# A nanobody against an archaeal Mrr domain protein

The target was a type IV restriction endonuclease Mrr domain-containing protein from a Nitrososphaeria archaeon, or possibly one domain of it: MTFSSKDIISRILTTYLRLTCRGEQPKIKKISEEALAGEEIVVKTLREYGIGGEASSSERVRVASALIMMGVEGDRIARYLHWREFEELSAELLKEAGYTVYLDTRVRIDKKKYQIDLTAYSTGLLLVVDCKHWAKPPAYAQRRRIISMLEQRIKALAKLEGEVQVRITPIVLTLYEPRELIVEGYLYVPLRRITGFIEWFQNNYPHIRCIKTNVSLEKLKESSRRIISKSRFNDV

The starting binder was a nanobody of 114 residues: QVQLQESGGGLVQAGGSLRLSCAASGSISRIHQMGWYRQAPGKQREFVAISLGRLKIYAGSVKGRFTISRDNAKNTVYLQMNSLEPEDTAVYYCNVPYGFSDYWGQGTQVTVSA

Backbone model:
Amino acid sequence: MTFSSKDIISRILTTYLRLTCRGEQPKIKKISEEALAGEEIVVKTLREYGIGGEASSSERVRVASALIMMGVEGDRIARYLHWREFEELSAELLKEAGYTVYLDTRVRIDKKKYQIDLTAYSTGLLLVVDCKHWAKPPAYAQRRRIISMLEQRIKALAKLEGEVQVRITPIVLTLYEPRELIVEGYLYVPLRRITGFIEWFQNNYPHIRCIKTNVSLEKLKESSRRIISKSRFNDV
Amino acid sequence: QVQLQESGGGLVQAGGSLRLSCAASGSISRIHQMGWYRQAPGKQREFVAISLGRLKIYAGSVKGRFTISRDNAKNTVYLQMNSLEPEDTAVYYCNVPYGFSDYWGQGTQVTVSA
Repeated sequence: MTFSSKDIISRILTTYLRLTCRGEQPKIKKISEEALAGEEIVVKTLREYGIGGEASSSERVRVASALIMMGVEGDRIARYLHWREFEELSAELLKEAGYTVYLDTRVRIDKKKYQIDLTAYSTGLLLVVDCKHWAKPPAYAQRRRIISMLEQRIKALAKLEGEVQVRITPIVLTLYEPRELIVEGYLYVPLRRITGFIEWFQNNYPHIRCIKTNVSLEKLKESSRRIISKSRFNDV
Repeated sequence: QVQLQESGGGLVQAGGSLRLSCAASGSISRIHQMGWYRQAPGKQREFVAISLGRLKIYAGSVKGRFTISRDNAKNTVYLQMNSLEPEDTAVYYCNVPYGFSDYWGQGTQVTVSA
């Protein structure tokens, strides 16, 4: 099913993302001309998505999240995002899907330091997330390096011992649609699918790499630079 | 496995209102994203509205006239359709992405007469 550039909102938002990818501050008229949309609806749309016209990374991430939800192909979005913007995009979508998201978690084990860019918790599931902003699947050697890194990270997180029962689960979040969703027990999850992931995981975890253990969410919070949690709005 | 059941379609005159419902059931505890799509005869299926948490996205053609909402206790999403126009005539489908699949209802017909 194509949720293509024919929708006027999708056209406006895609054009905004493209025109701001190098730090330019596009005029409403330029967006209007290139999106084939009237200036009034351009202004209204940008306002509704909280865009103040300064092309900040947070504004761009909100636009990207809306485009993913509309079904715009992730590879089209990937070309206009910086890698840190993909991490923020992933964190926002995980938050909207009901996760508490921990960013830039640093764990010390036996004088070695481990940095985990994104960890997400919900419903007894603790995801260790590798965000790959690639337009296509990684080569075999890159995949082996990702797996090695993920193994180190899940084992390091398991050392934050506490009272909360979790399945620590490594995943690779992608903008591309992988041909194989489970490779050697490791999940390759297209970002647009993360919304139903919790329930799917609970039905399929015997085939997926994880560590079942008890962790301290307080130690995880203390080890993390930033935490994004669910808001007070109805997000179930 | 997710099952979706739409209801609330029918025939209505231009300017009228309808409320569509989509109840989700199966091996799920909670749905975070639900959406409405429509397909008119001879046209491609197009998105109408999507709800993810507090994020609500509408197609430009329905914005201001349609409202998506949901009842999480019932795993049910609604589409309130006001100020209906003949161009809104279509089969309306509910969609739930779950795991690596998209689940679709059978659809409900909405017909708007002039």

Let's begin with the site, numbering each chain sequentially rather than by an antibody scheme. The binder's CDR2 loop covered a helical patch around target Met69 and Met70. CDR3 lay against target Gly196 and Trp200, with CDR1 nearby at target Ala97 and Glu199. Every structure and outcome here was computed, not measured.

## The CDR2 and CDR3 faces

The first design carried Y58G and scored far below the start. Binder Tyr58, in CDR2, had only grazed target Ile9, yet with glycine the complex could not be placed reliably. So faint a contact hardly explains the loss; perhaps the ring supported the nanobody's own structure.

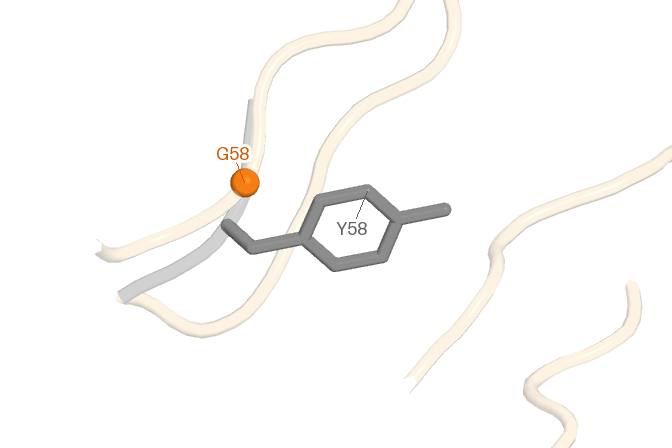
Y58G, with the old side chain in gray and the new residue in orange; target residues, blue in close-ups, are too distant to appear here. Dashes in these pictures mark polar contacts in a single prediction; the text goes by what most predictions agree on, which may be fewer bonds.

Next came F100R, which reduced predicted binding. Binder Phe100 had nestled among target Leu181, Val189, Pro190, Arg193 and Trp200, whereas arginine gave no dependable model. A positive charge was probably a poor match for a mostly hydrophobic surface already bordered by an arginine.

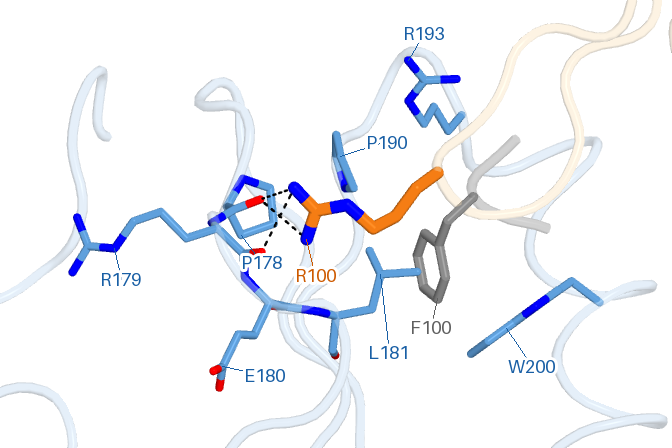
F100R among target Leu181, Pro190, Arg193 and Trp200.

The pair L52F and P97T was also disfavored by the calculation. Binder Leu52 had rested against target Met69, Glu96 and Thr195, while binder Pro97 brushed target Thr195 and Gly196. The new arrangement was uncertain, and we cannot separate the effect of a bulkier CDR2 side chain from that of losing a rigid CDR3 proline.

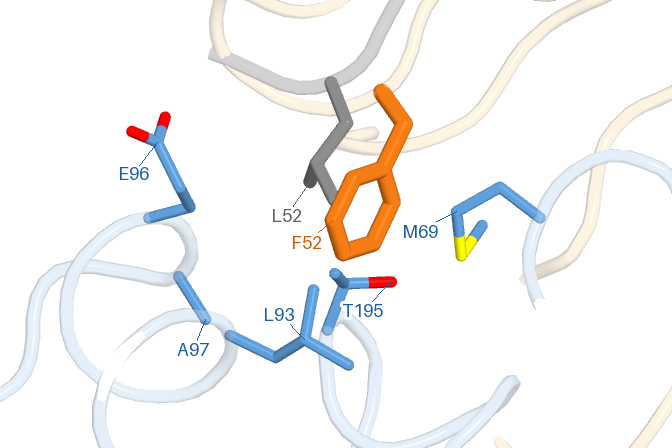
L52F beside target Met69, Glu96 and Thr195.

## The CDR1 edge

With M34R, predicted binding improved. Neither methionine nor arginine held a steady contact with the target, so any effect was presumably indirect. Binder Ile31 gained packing against target Gly196 and Glu199. Meanwhile, binder Ser29 and Arg30 lost hydrogen bonds to that glutamate, and binder Tyr37 left target Phe3. CDR1 may have settled differently. This design became the running best, and M34R was carried forward.

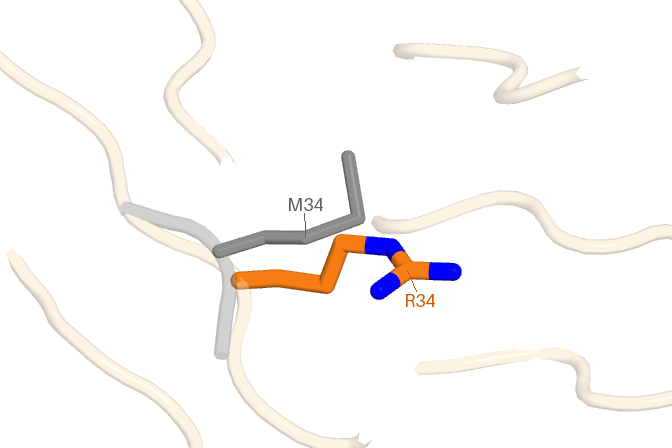
M34R, with no target residue near enough to be drawn.

## CDR3 and its neighboring loops

Y98P scored far below the new running best. Binder Tyr98 had lain against target Glu199 and Trp200 and hydrogen-bonded to target Asn203; proline merely skimmed target Met69 and Arg192. The nanobody shifted, gaining framework contacts near the target's N-terminus while losing CDR1 packing. Proline removes the aromatic ring and hydroxyl and also constrains the backbone, any of which could have mattered.

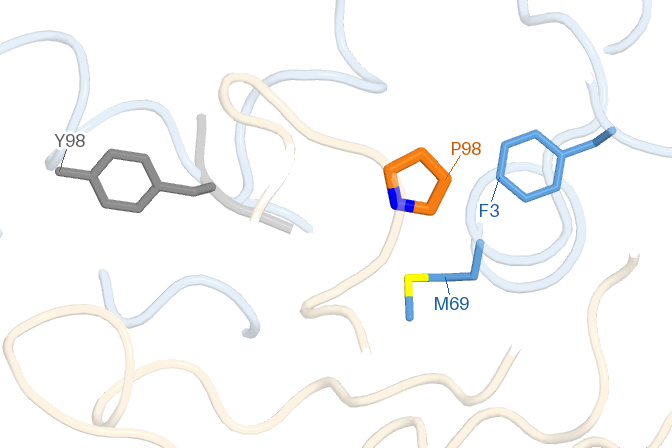
Y98P near target Phe3 and Met69, with the old binder laid onto the new pose.

Combining G99N with F100M sharply reduced predicted binding. Binder Gly99 had made a backbone-to-backbone hydrogen bond with target Gly196, and binder Phe100 had covered the adjacent hydrophobic patch. No trustworthy complex emerged. Methionine is hydrophobic but lacks a flat ring, though this pair could not tell us whether that mattered.

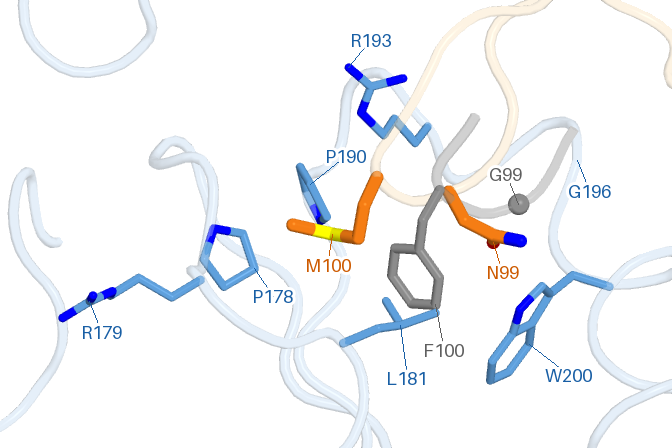
G99N and F100M with target Leu181, Pro190, Gly196 and Trp200.

One position along, S101I was disfavored. The backbone of binder Ser101 had hydrogen-bonded to target Arg193, and isoleucine kept only a glancing contact there. Its branched side chain may have hindered the backbone geometry that the bond required.

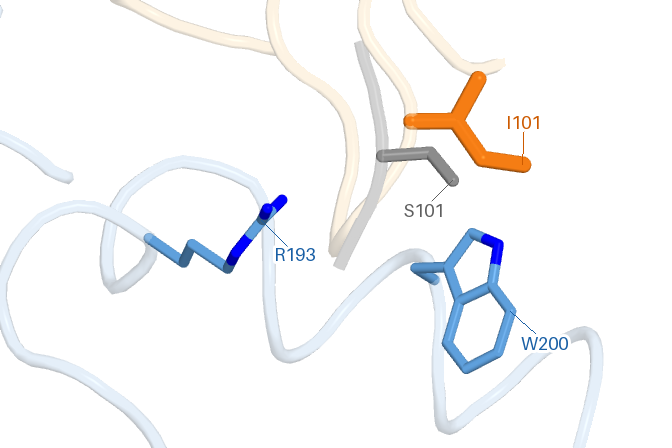
S101I beside target Arg193 and Trp200.

The design with G53L and Y98H fell far below the running best. Binder Gly53 had lightly touched target Glu96 and Lys230, and binder Tyr98 had engaged target Glu199, Trp200 and Asn203. The variant had no reliable placement. Leucine might have crowded CDR2, or the shorter histidine might have missed tyrosine's partners.

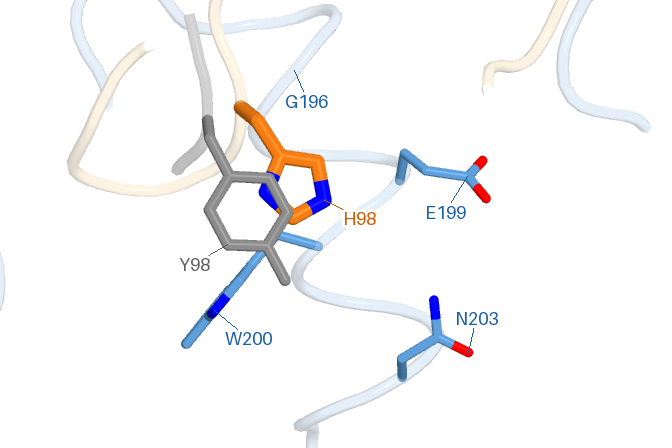
Y98H with target Glu199, Trp200 and Asn203.

I50L together with G99R was strongly disfavored. At binder position 50, leucine kept isoleucine's contact with target Met69. At 99, arginine leaned on target Trp200, but the backbone bond to target Gly196 was gone. Binder Pro97 gained contact with target Arg192, binder Tyr98 traded target Glu199 and Asn203 for Arg193 and Gly196, and binder His32 lost its packing against target Ala97. This suggested a costly rearrangement of CDR3, although neither substitution was tested alone.

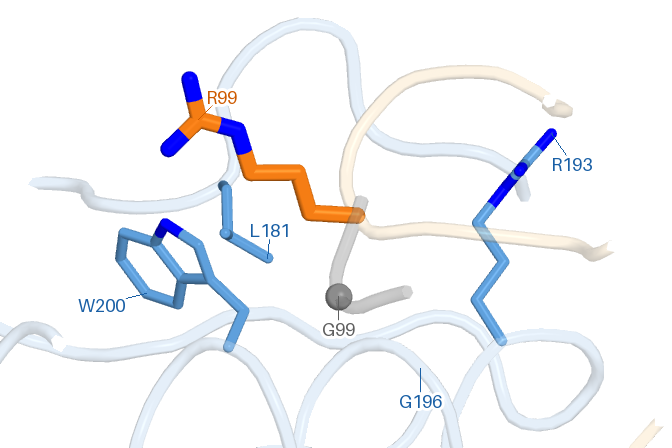
G99R among target Leu181, Arg193, Gly196 and Trp200.

Predicted binding also dropped steeply with P97V. The binder's proline had only brushed target Arg193, Thr195 and Gly196. Valine pressed against that arginine, and binder Phe100 and Asp102 gained contacts too, but binder Ile31 and His32 lost their packing. Proline probably helped shape CDR3 so that both loops could sit on the target together.

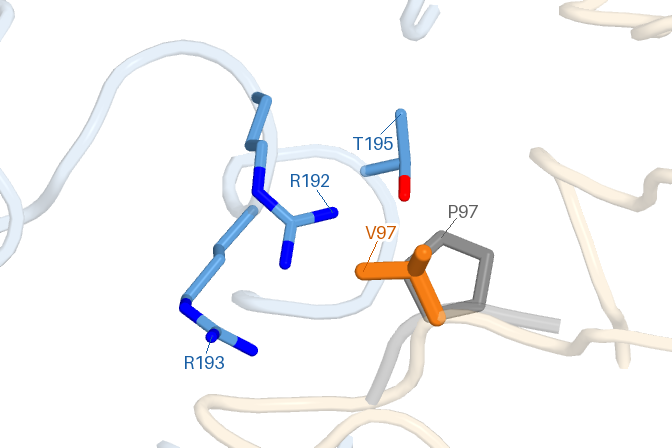
P97V beside target Arg192, Arg193 and Thr195.

L52F returned, now paired with G99N, and the design scored far below the running best. The substitutions fell on the leucine against target Met69, Glu96 and Thr195 and on the glycine bonded to target Gly196. The resulting model was too uncertain to show which contacts survived.

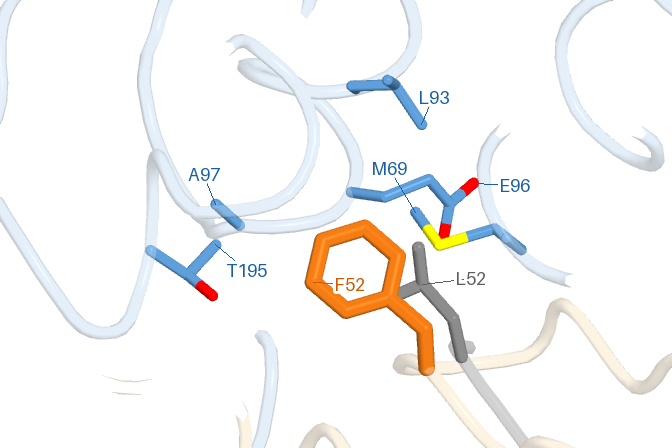
L52F with target Met69, Leu93, Glu96, Ala97 and Thr195.

Over in CDR1, R30K left predicted binding essentially unchanged, and the running best kept its arginine. That residue had grazed target Thr123 and Glu199, while lysine grazed only the glutamate. Retaining the charge at a peripheral position apparently disturbed little.

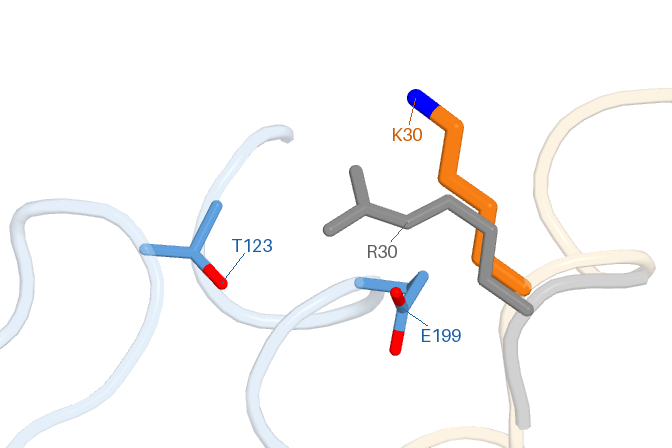
R30K near target Thr123 and Glu199.

G99N on its own was heavily disfavored. Where glycine had bonded to the backbone of target Gly196, asparagine left the complex without a dependable arrangement. This substitution was therefore enough for a large predicted loss, so the earlier pairs containing it told us little about F100M or L52F.

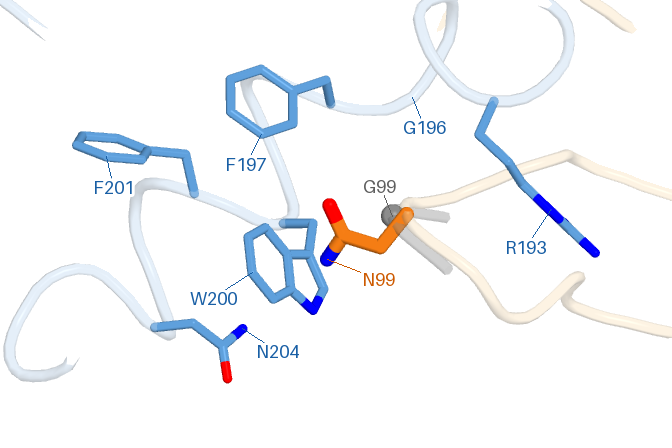
G99N laid onto the earlier design's pose, near target Gly196, Phe197 and Trp200.

G99Q likewise greatly reduced predicted binding. Glutamine reached target Leu181, Phe197 and Trp200, but the backbone bond to target Gly196 disappeared. Binder Tyr98 gained a backbone bond to target Arg193 while losing its bond to target Asn203, and binder Phe100 slipped off target Pro190. Across the variants at 99, the likely lesson was that glycine's small size or backbone freedom let the two chains meet.

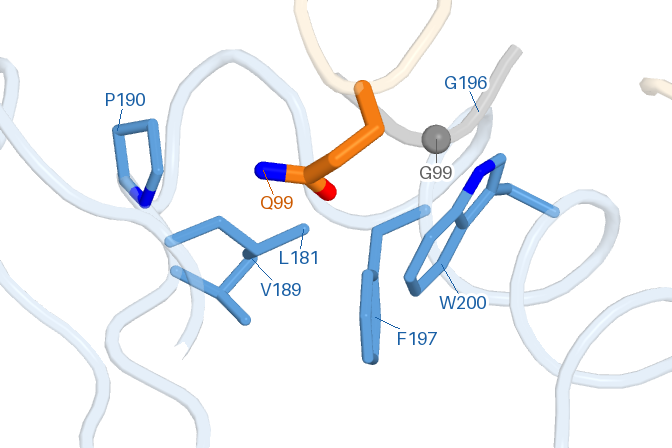
G99Q among target Leu181, Gly196, Phe197 and Trp200.

## CDR2 and the methionine patch

K56R with I57V scored above the running best and replaced it, so both joined M34R. Binder Lys56 had had no steady partner, whereas arginine formed a salt bridge with target Asp235. Valine kept isoleucine's contacts with target Ala66, Met69 and Met70. Binder Leu55 gained packing against target Met69 and Glu96, as binder Gln33 left that methionine. The salt bridge was a plausible contributor, but the smaller valine might also have helped CDR2 settle.

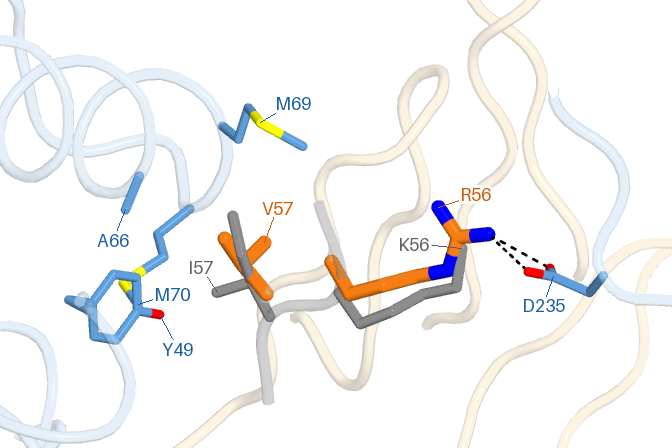
K56R and I57V with target Ala66, Met69, Met70 and Asp235.

## The CDR3 backbone

On that background, S101G scored about level with the running best and was not kept. Glycine preserved the backbone hydrogen bond to target Arg193. Taken with the isoleucine result, this suggested that the serine hydroxyl was dispensable as long as the residue stayed small.

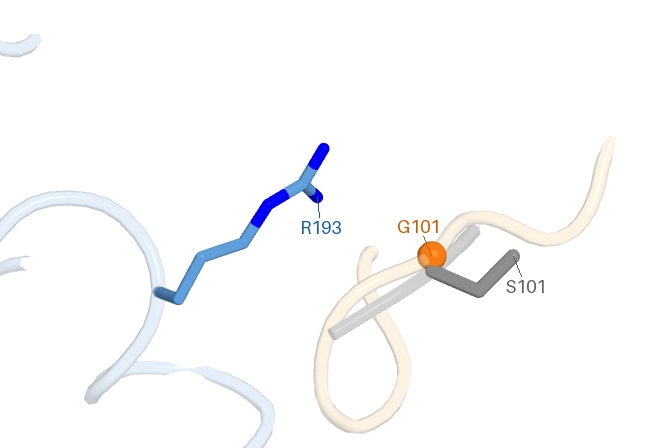
S101G beside target Arg193.

## The whole interface

The best design overall carried M34R, K56R and I57V, and scored far above the start, with a confidently modelled interface.

Its sequence was: QVQLQESGGGLVQAGGSLRLSCAASGSISRIHQRGWYRQAPGKQREFVAISLGRLRVYAGSVKGRFTISRDNAKNTVYLQMNSLEPEDTAVYYCNVPYGFSDYWGQGTQVTVSA

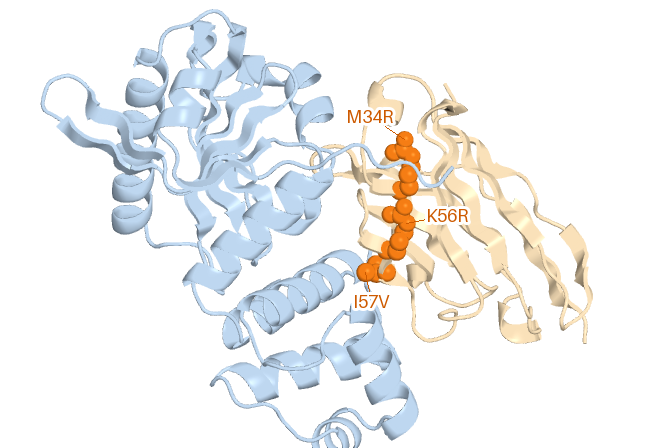
The final complex, with the target in pale blue, the binder in pale orange and the side chains changed by M34R, K56R and I57V as orange spheres.

So what did this target want from a binder? In CDR3, the predictions favored proline at 97, tyrosine at 98 to reach target Asn203, and glycine at 99 to meet the backbone of target Gly196. They favored phenylalanine at 100 against the hydrophobic patch around target Trp200, and a small residue at 101.

In CDR2, the favored design set aliphatic side chains at 50, 52, 55 and 57 around target Met69, with arginine at 56 facing target Asp235. In CDR1, arginine at 34 seemed to help indirectly, and position 30 accepted either arginine or lysine.

The predictions argued against adding a sizeable side chain at binder position 99, a positive charge at 100 or branched bulk at 101. They also warned against treating lightly touching binder residues such as Tyr58 and Pro97 as free to change, since these may have held the loops in the shape that suited the target.